Interviewer: The target is a bacterial cyclase/dehydrase: MIKVGRRCHIEGVTPEQVFATLSDPALISQILPRVQKTELLNRDDVARRARLVTYMSMGGLFGTIRCEGDLTWQDNREIVFTVRTPLPVETRWVLSQAVNGTDLQVIMGIDLAPLLGMMASFVPEKTVADMLGADLETALRGVARQARQTLTARAAA

The starting nanobody is: EVQLVESGGGVVQPGRSLRLSCAASGFEILKYAMHWVRQAPGKGLEWIGNILAEFLTLYNPSLKSLVTISRDDSTNTLYLQMNSLRAEDTAIYYCARSIVPRWNPEDFDYWGKGTLVTVSS

Co-folded model of the target and the binder:
């Protein structure tokens, strides 16, 4: 299991505004660099659960893989997406109120063994972690941009 | 008409570095597992490593500090950088293609002809 975390501060937006961005499947494919497409299969707002499909660009030998997983959340505080097969991934977003905005943390865990079998022991984990970290930094910038755009649109209305 | 052609072999002094190339034609290397394998005189095949995706390059643990595998998708060329060469690195070096991530020569559907590296004073 390779785990990577990144964090940022988003000035001028509330946790509710950031949460709205993160919980919208249509926006997720715009902010996550490896997600080409999303499909919402079902959503239960009472149970705070959804079934979501992402089409992940792995490139190389693996091309694009279909990842079906569970989305769970705590309103304005946390969002977790969990995939079991074919590529086990957990992505956890944690939001907290800051003085002049929102603090956002993202933590991703990935298990390459189901794709690689016995060859997983040859993975240079630091290189993969650095690449995933760069992806998370890009995602954080995308969330910040989308949350601010939503705020601007509401103010203009 | 898949072809793999290695180049860059030759005689090199111990302690020096050498970069081998594998030019591929008839397919896009970015879509396959691409391997480097070597065979020293009188020895069996030794897997050096492979590249499965831009961020997934796997190495034989015994060689990982001495070698780097890379590729250039625009020229469809696979590379092997070898550093601090020793006499025991004398071998024929092959590139090979597969559709699976594992090291198993029976899964390699195309091989290059090889390029000889001789490490000698």
């Amino acid at each position: 299991m390779i785990k990577v975390g990144r964090r940022c501060h988003i000035e001028g937006v509330t946790p509710e505004q950031v949460f709205a961005t993160l919980s919208d499947p249509a926006l997720i494919s715009q902010i996550l660099p490896r997600v080409q497409k999303t499909e919402l299969l079902n959503r239960d707002d009472v149970a705070r659960r959804a079934r979501l499909v992402t089409y992940m660009s792995m490139g190389g030998l693996f091309g694009t893989i279909r990842c079906e997983g569970d989305l769970t959340w705590q309103d304005n505080r946390e969002i977790v997406f969990t995939v079991r097969t074919p590529l086990p991934v957990e992505t956890r977003w944690v939001l907290s109120q800051a003085v002049n905005g929102t603090d956002l943390q993202v933590i991703m865990g990935i298990d390459l063994a189901p794709l690689l079998g016995m060859m997983a022991s040859f993975v240079p984990e630091k290189t993969v972690a650095d690449m995933l970290g760069a992806d998370l930094e890009t995602a954080l910038r995308g969330v910040a941009r989308q949350a601010r755009q939503t705020l601007t649109a509401r103010a203009a209305a | 008409e898949v072809q793999l052609v290695e180049s860059g072999g030759g005689v090199v002094q111990p302690g020096r570095s050498l970069r081998l190339s594998c030019a591929a034609s008839g397919f896009e290397i970015l879509k396959y597992a691409m391997h480097w394998v070597r065979q020293a005189p009188g020895k069996g095949l030794e897997w050096i490593g492979n590249i499965l995706a831009e961020f997934l390059t796997l190495y034989n643990p015994s060689l990982k500090s001495l070698v780097t595998i890379s590729r250039d998708d625009s020229t469809n060329t696979l590379y092997l950088q070898m550093n601090s060469l020793r006499a025991e690195d004398t071998a024929i070096y092959y590139c090979a293609r597969s559709i699976v991530p594992r090291w198993n020569p029976e899964d390699f559907d195309y091989w290059g002809k090889g390029t000889l590296v001789t490490v000698s004073s």

Designer: Every structure and outcome here is a computer prediction of the interface, with no laboratory measurement behind it.

Interviewer: Numbering each chain sequentially, what do L30F in CDR1 and R102N in CDR3 do?

Designer: Binder Leu30 grazes target Gly60 and Leu61, while Arg102 rests against target Met119. The variant ranks far lower than the start. It has no reliable pose, so contacts cannot tell us which replacement is responsible.

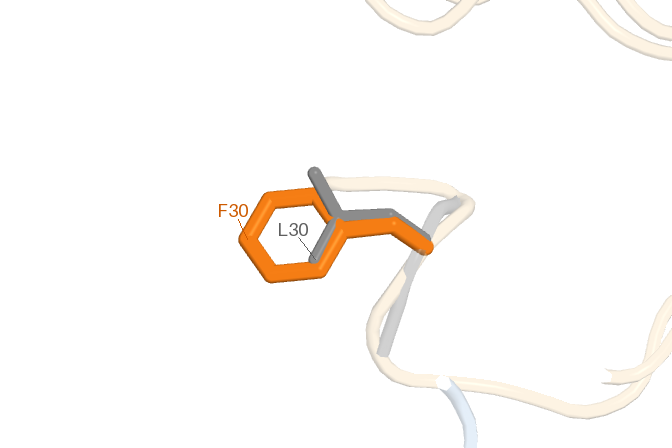
L30F is overlaid on the earlier pose, old side chain gray and new orange, with no target residue (blue in other close-ups) near enough to draw. Throughout, dashed lines are the polar contacts of just the one model drawn; some don't hold up in repeat predictions, and the text doesn't count them.

Interviewer: What about F55Y in CDR2 with P101G in CDR3?

Designer: Phe55 lies against target Met58 and Met131, and Pro101 against target Leu61 and Leu116. Predicted binding weakens sharply, and the binder's placement becomes uncertain. A hydroxyl may sit poorly among methionines, or glycine may loosen the loop.

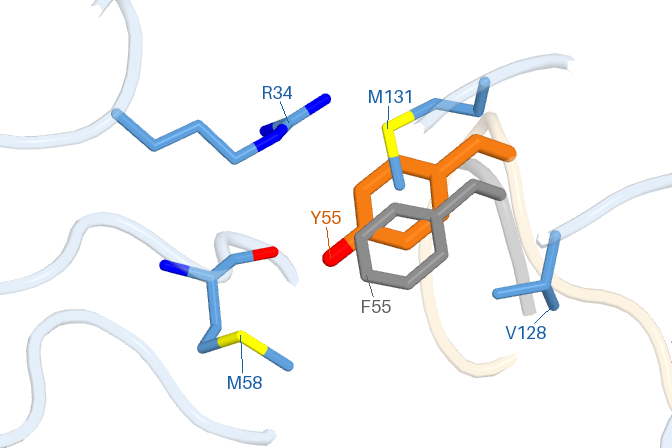
F55Y is overlaid on the earlier pose beside target Arg34, Met58, Val128 and Met131.

Interviewer: And L52Y with L56I, both in CDR2?

Designer: Leu52 makes a backbone-to-backbone hydrogen bond with target Leu61 and leans on Phe62. Leu56 skims target Phe62, Leu112, Val123 and Val128. This pair ranks far lower, without a dependable pose. Tyrosine's bulk or isoleucine's branching could disturb the backbone pairing.

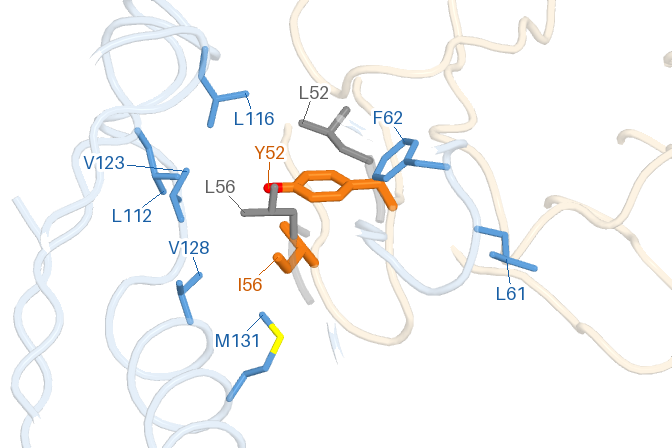
L52Y and L56I appear with target residues including Leu61, Phe62, Leu112 and Val123.

Interviewer: How do F55W and Y59V fare in that same loop?

Designer: Phe55 meets the target's Met58 and Met131, while Tyr59 only brushes its Phe122. The variant ranks far higher and becomes the current lead. Trp55 keeps both methionine contacts, adds target Phe62 and Leu112, and hydrogen-bonds to the Met58 backbone. Binder Glu54 also gains a salt bridge with target Arg34, while Val59 stays marginal. Tryptophan's broad ring and NH donor plausibly suit this oily patch with an available backbone partner, though neither replacement is tested alone.

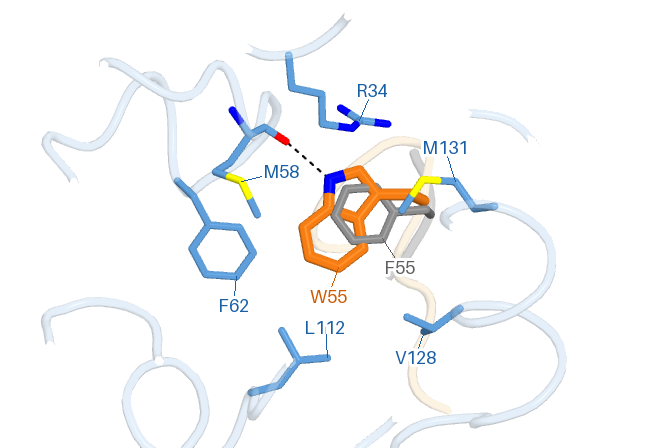
F55W is shown among target Arg34, Met58, Phe62, Leu112, Val128 and Met131.

Interviewer: What happens on adding L30E and R102T?

Designer: Leu30 sits lightly by target Gly60 and Leu61, and Arg102 contacts target Met119. The pair is predicted to strengthen binding, and both join the current lead. Glu30 remains a light contact, and Thr102 hardly reaches Met119. Binder Ala53 now meets target Phe62 and binder Trp103 meets target Phe122, while the salt bridge disappears. Polar residues may suit these edge positions and let their neighbors settle.

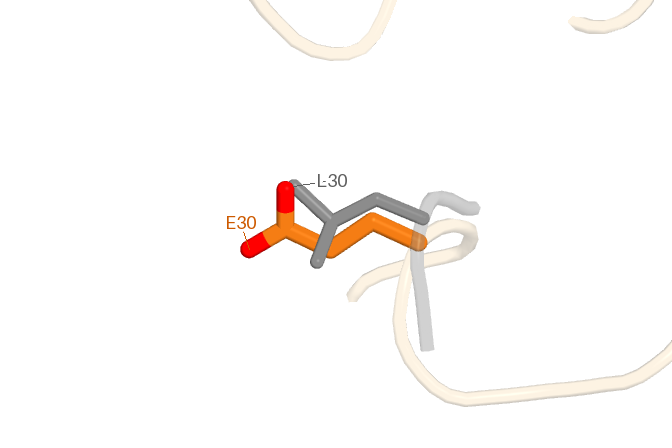
L30E is shown with no target residue close enough to draw.

Interviewer: Suppose E30L restores the leucine, alongside A53V in CDR2?

Designer: Glu30 brushes target Gly60 and Leu61, and Ala53 nestles against target Phe62. The result ranks far below the current lead. Leu30 grazes only Gly60, Val53 meets target Gly59 and Gly60 instead, and binder Trp55 and Leu56 both lose Phe62. Valine may push CDR2 off that ring, although the leucine could contribute.

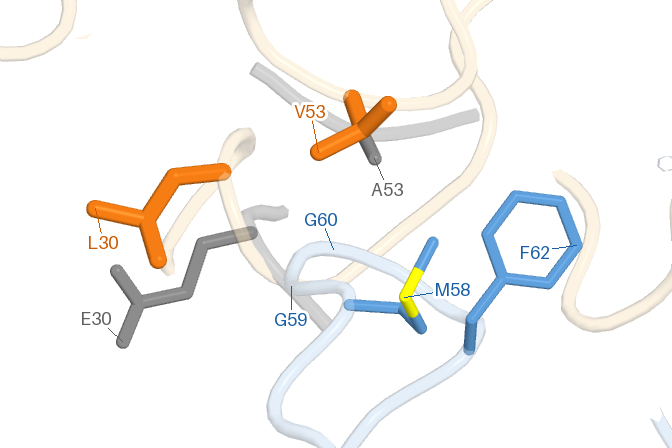
A53V and E30L appear with target Met58, Gly59, Gly60 and Phe62.

Interviewer: What about Y32T in CDR1 with L56I?

Designer: Tyr32 just reaches target Leu61, and Leu56 now rests on target Phe62 and Leu116. Binding is predicted to weaken greatly. Thr32 stays peripheral and Ile56 keeps both partners. However, binder Ala53 and Trp55 lose Phe62, Trp55 picks up target Ile110, and framework Trp47 loses target Met119. Both variants containing Ile56 fall, hinting that shape matters here as well as hydrophobicity.

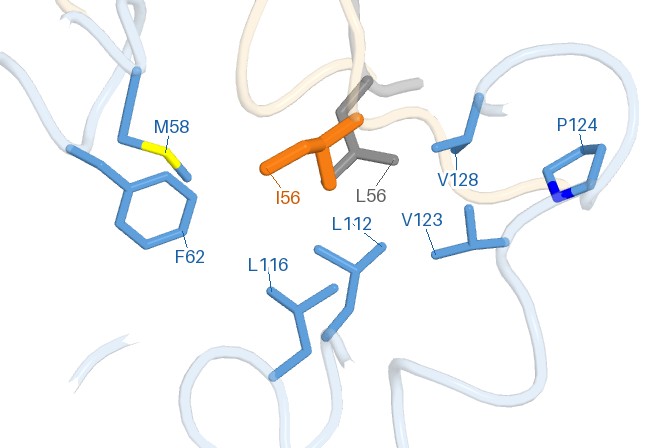
L56I is shown with target residues including Phe62, Leu112, Leu116 and Val123.

Interviewer: And L58E in CDR2 with S98R in CDR3?

Designer: Leu58 covers target Met119, Phe122 and Val123, while Ser98 skims target Leu61. The variant ranks far lower and cannot be placed with confidence. Both replacements bring charge toward nonpolar side chains, which is probably costly.

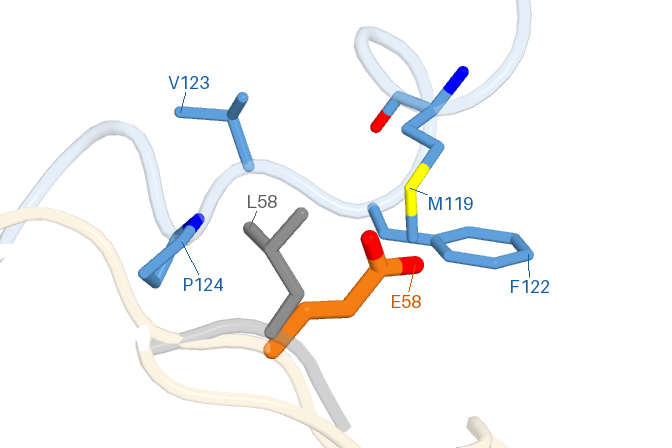
L58E is overlaid on the earlier pose near target Met119, Phe122, Val123 and Pro124.

Interviewer: How does L58F with P101S compare?

Designer: Leu58 occupies that same patch, and Pro101 spans target Leu61 and Leu116. Predicted binding is much weaker than for the current lead, with no trustworthy pose. The ring may be too bulky, or serine may lack proline's stiffness and nonpolar surface.

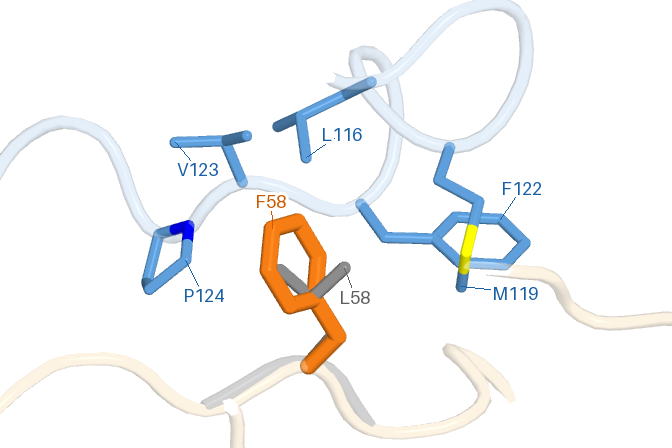
L58F is overlaid on the earlier pose near target Leu116, Met119, Phe122, Val123 and Pro124.

Interviewer: What comes of N50H in CDR2 with S98F?

Designer: Asn50 has only a glancing contact with target Met119, as Ser98 does with target Leu61. The variant ranks far lower, and its placement is unresolved. Light contact may not mean there is room for a ring.

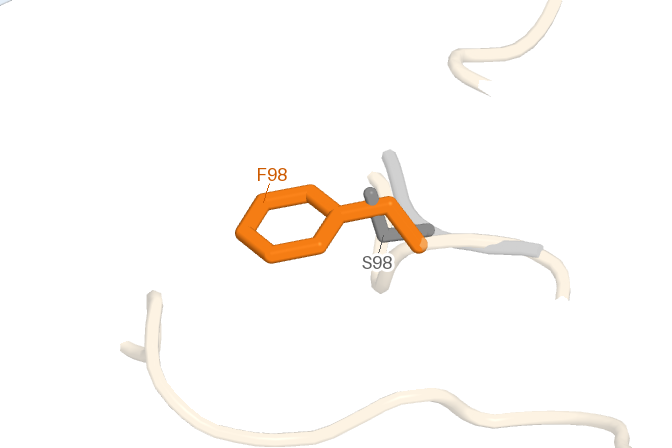
S98F is overlaid on the earlier pose, with no target residue near enough to draw.

Interviewer: And W55V with W103I in CDR3?

Designer: Trp55 engages target Met58, Phe62, Leu112 and Met131, while Trp103 lies over target Met119 and Phe122. A large weakening of binding is predicted, with no clear pose. Smaller side chains presumably leave these surfaces uncovered, and valine cannot supply the ring's hydrogen bond.

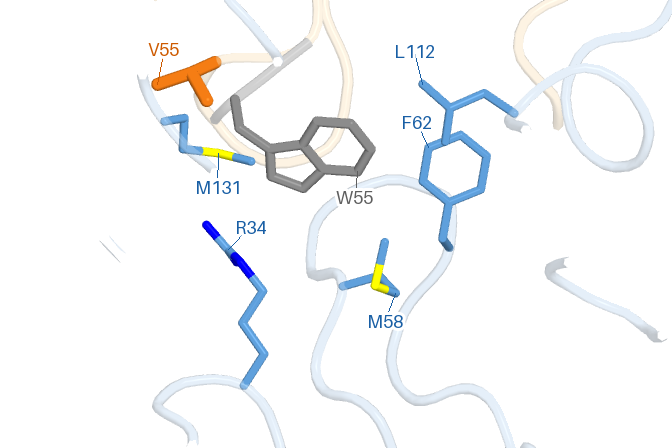
W55V is overlaid on the earlier pose among target Arg34, Met58, Phe62, Leu112 and Met131.

Interviewer: What about Y32V with T57V in CDR2?

Designer: Tyr32 grazes target Leu61, and Thr57 grazes target Pro124. The ranking is essentially unchanged, so the current lead stays. Both valines make only faint contacts, while binder Trp47 loses target Met119 and binder Ala53 loses target Phe62. Those losses also accompany Y32T with L56I, so alone they seem insufficient to explain that variant's fall.

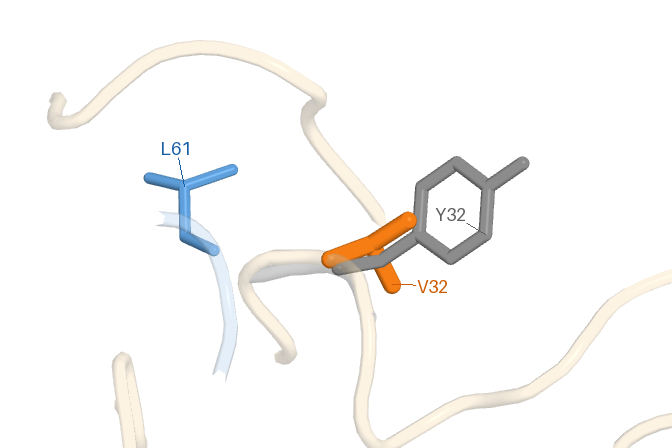
Y32V is shown beside target Leu61.

Interviewer: How do L52W and W103Y do?

Designer: Leu52 pairs with the target's Leu61 backbone and contacts its Phe62, and Trp103 covers target Met119 and Phe122. This ranks far lower, leaving no credible pose. Tryptophan might crowd the backbone pairing, while tyrosine offers the target helix less surface.

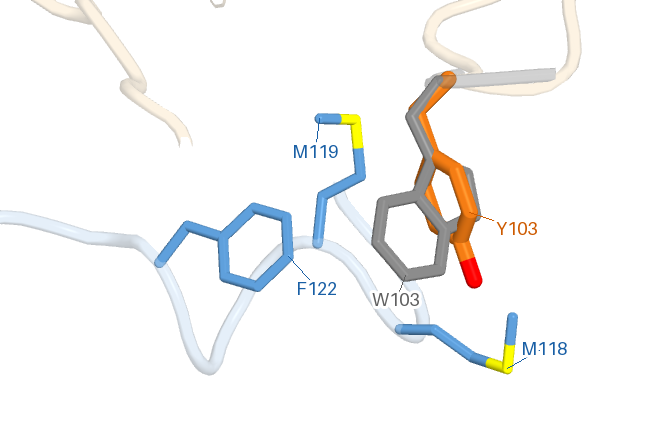
W103Y is overlaid on the earlier pose beside target Met118, Met119 and Phe122.

Interviewer: And E28T in CDR1 with I99K in CDR3?

Designer: Glu28 has no consistent target contact, and Ile99 only brushes target Leu61. The variant ranks higher and becomes the current lead. Thr28 still has no regular partner, and Lys99 likewise brushes Leu61, so the contacts do not explain the gain. The more positive charge or altered loop preferences might matter.

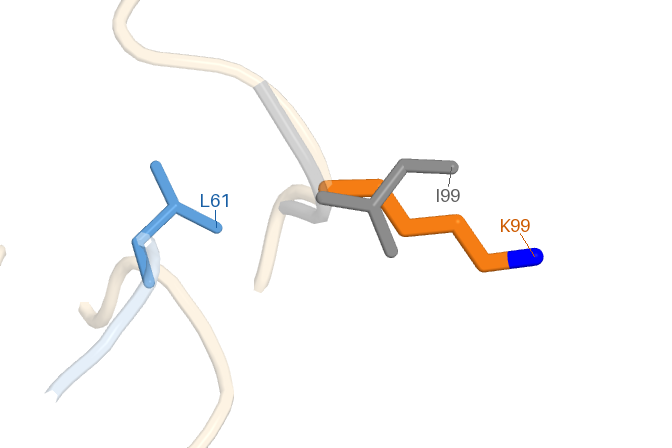
I99K is shown beside target Leu61.

Interviewer: What follows from E30T with N50I?

Designer: In the current lead, Glu30 hydrogen-bonds to the backbone of target Gly60, and Asn50 skims target Met119. The pair is predicted to weaken binding. Thr30 loses that bond, and although Ile50 settles against Met119, binder Trp47 loses target Phe122. The added nonpolar contact apparently does not repay those losses.

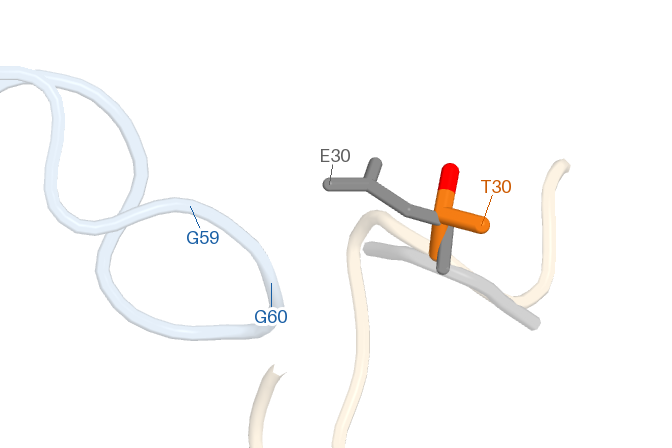
E30T appears with target Gly59 and Gly60.

Interviewer: What about Y32M with L58K?

Designer: Tyr32 lies at the fringe of target Leu61, while Leu58 sits against target Met119, Phe122 and Val123. The variant ranks far lower, with no reliable placement. Since position 32 tolerates valine, lysine's charge on the hydrophobic patch is the likelier cause.

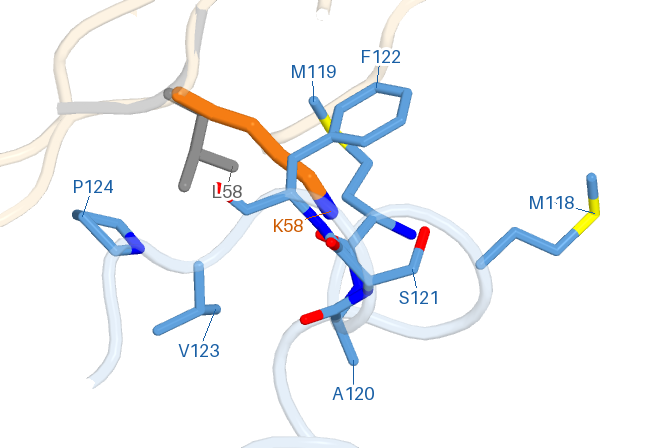
L58K is overlaid on the earlier pose alongside target Met118 through Pro124.

Interviewer: And E30S with A33K, both in CDR1?

Designer: Glu30 bonds to the target's Gly60 backbone, and Ala33 just reaches its Leu61. Predicted binding weakens greatly. Ser30 lacks the hydrogen bond, and Lys33 presses against Leu61. Binder Trp55, Leu56 and Pro101 lose target Leu112, Leu116 and Leu61, respectively, suggesting that the long lysine wedges the surfaces apart.

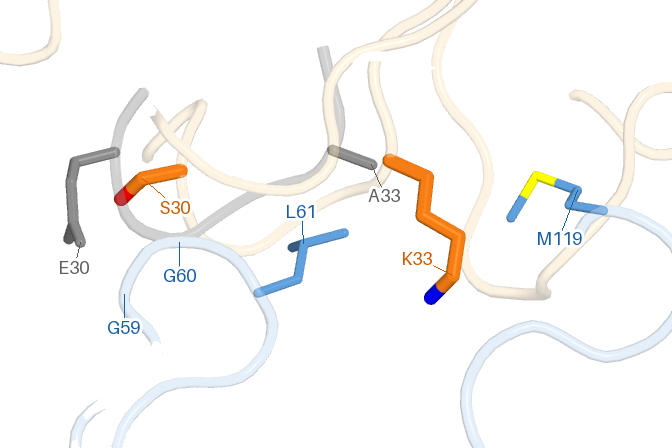
E30S and A33K appear with target Gly59, Gly60, Leu61 and Met119.

Interviewer: How does L52M with P101D fare?

Designer: Leu52 holds the target's Leu61 backbone and touches its Phe62, while Pro101 rests on target Leu61 and Leu116. This ranks far below the current lead, and the pose is uncertain. Aspartate probably suits those leucines poorly, and flexible methionine may support CDR2 less well.

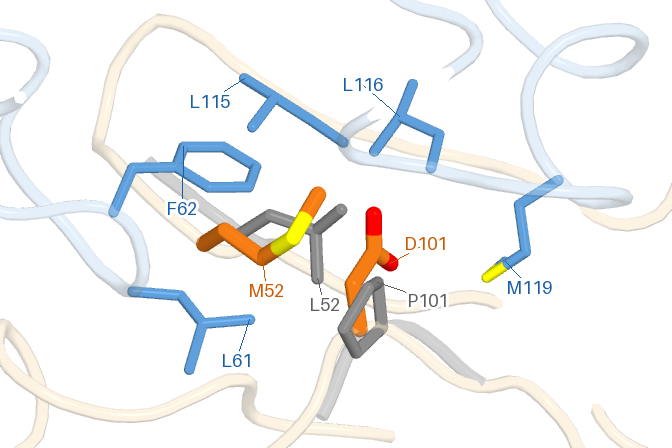
P101D and L52M are overlaid on the earlier pose near target Leu61, Phe62, Leu115, Leu116 and Met119.

Interviewer: Which design ranks highest overall?

Designer: The one carrying E28T, L30E, F55W, Y59V, I99K and R102T. It ranks far higher than the start and has a confidently predicted interface: EVQLVESGGGVVQPGRSLRLSCAASGFTIEKYAMHWVRQAPGKGLEWIGNILAEWLTLVNPSLKSLVTISRDDSTNTLYLQMNSLRAEDTAIYYCARSKVPTWNPEDFDYWGKGTLVTVSS

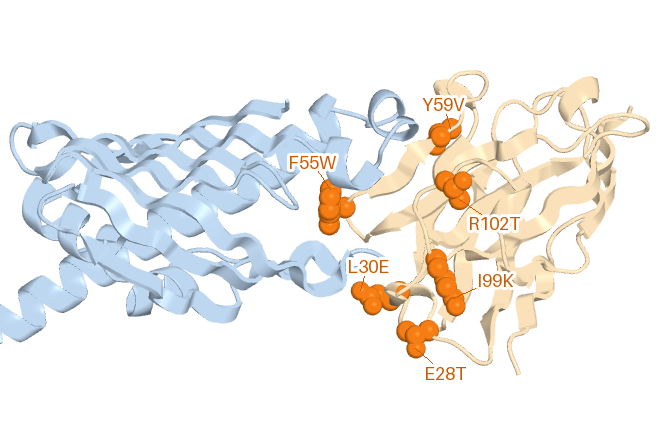
The whole complex shows the target in pale blue and the binder in pale orange, with side chains that differ from the start as orange spheres.

Interviewer: What does this target want from a binder?

Designer: The predictions favor closely fitted nonpolar side chains, supported by hydrogen bonds to the target's backbone. Around target Phe62, that means binder Leu52, a small Ala53, Leu56 and a broad Trp55. Binder Glu30, Leu52 and Trp55 bond to the backbone of target Gly60, Leu61 and Met58, respectively. Binder Pro101 bridges target Leu61 and Leu116, while binder Trp47, Leu58, Pro61 and Trp103 cover the helical patch around target Met119 and Phe122. Polar side chains are accepted at peripheral binder positions 28, 99 and 102.

The predictions disfavor variants with charge at binder position 58, rings at 50, 52 or 58, extra bulk at 33, 53 or 98, isoleucine at 56, or loss of Trp55, Pro101 or Trp103. Because the replacements come in pairs, each of these preferences remains an inference.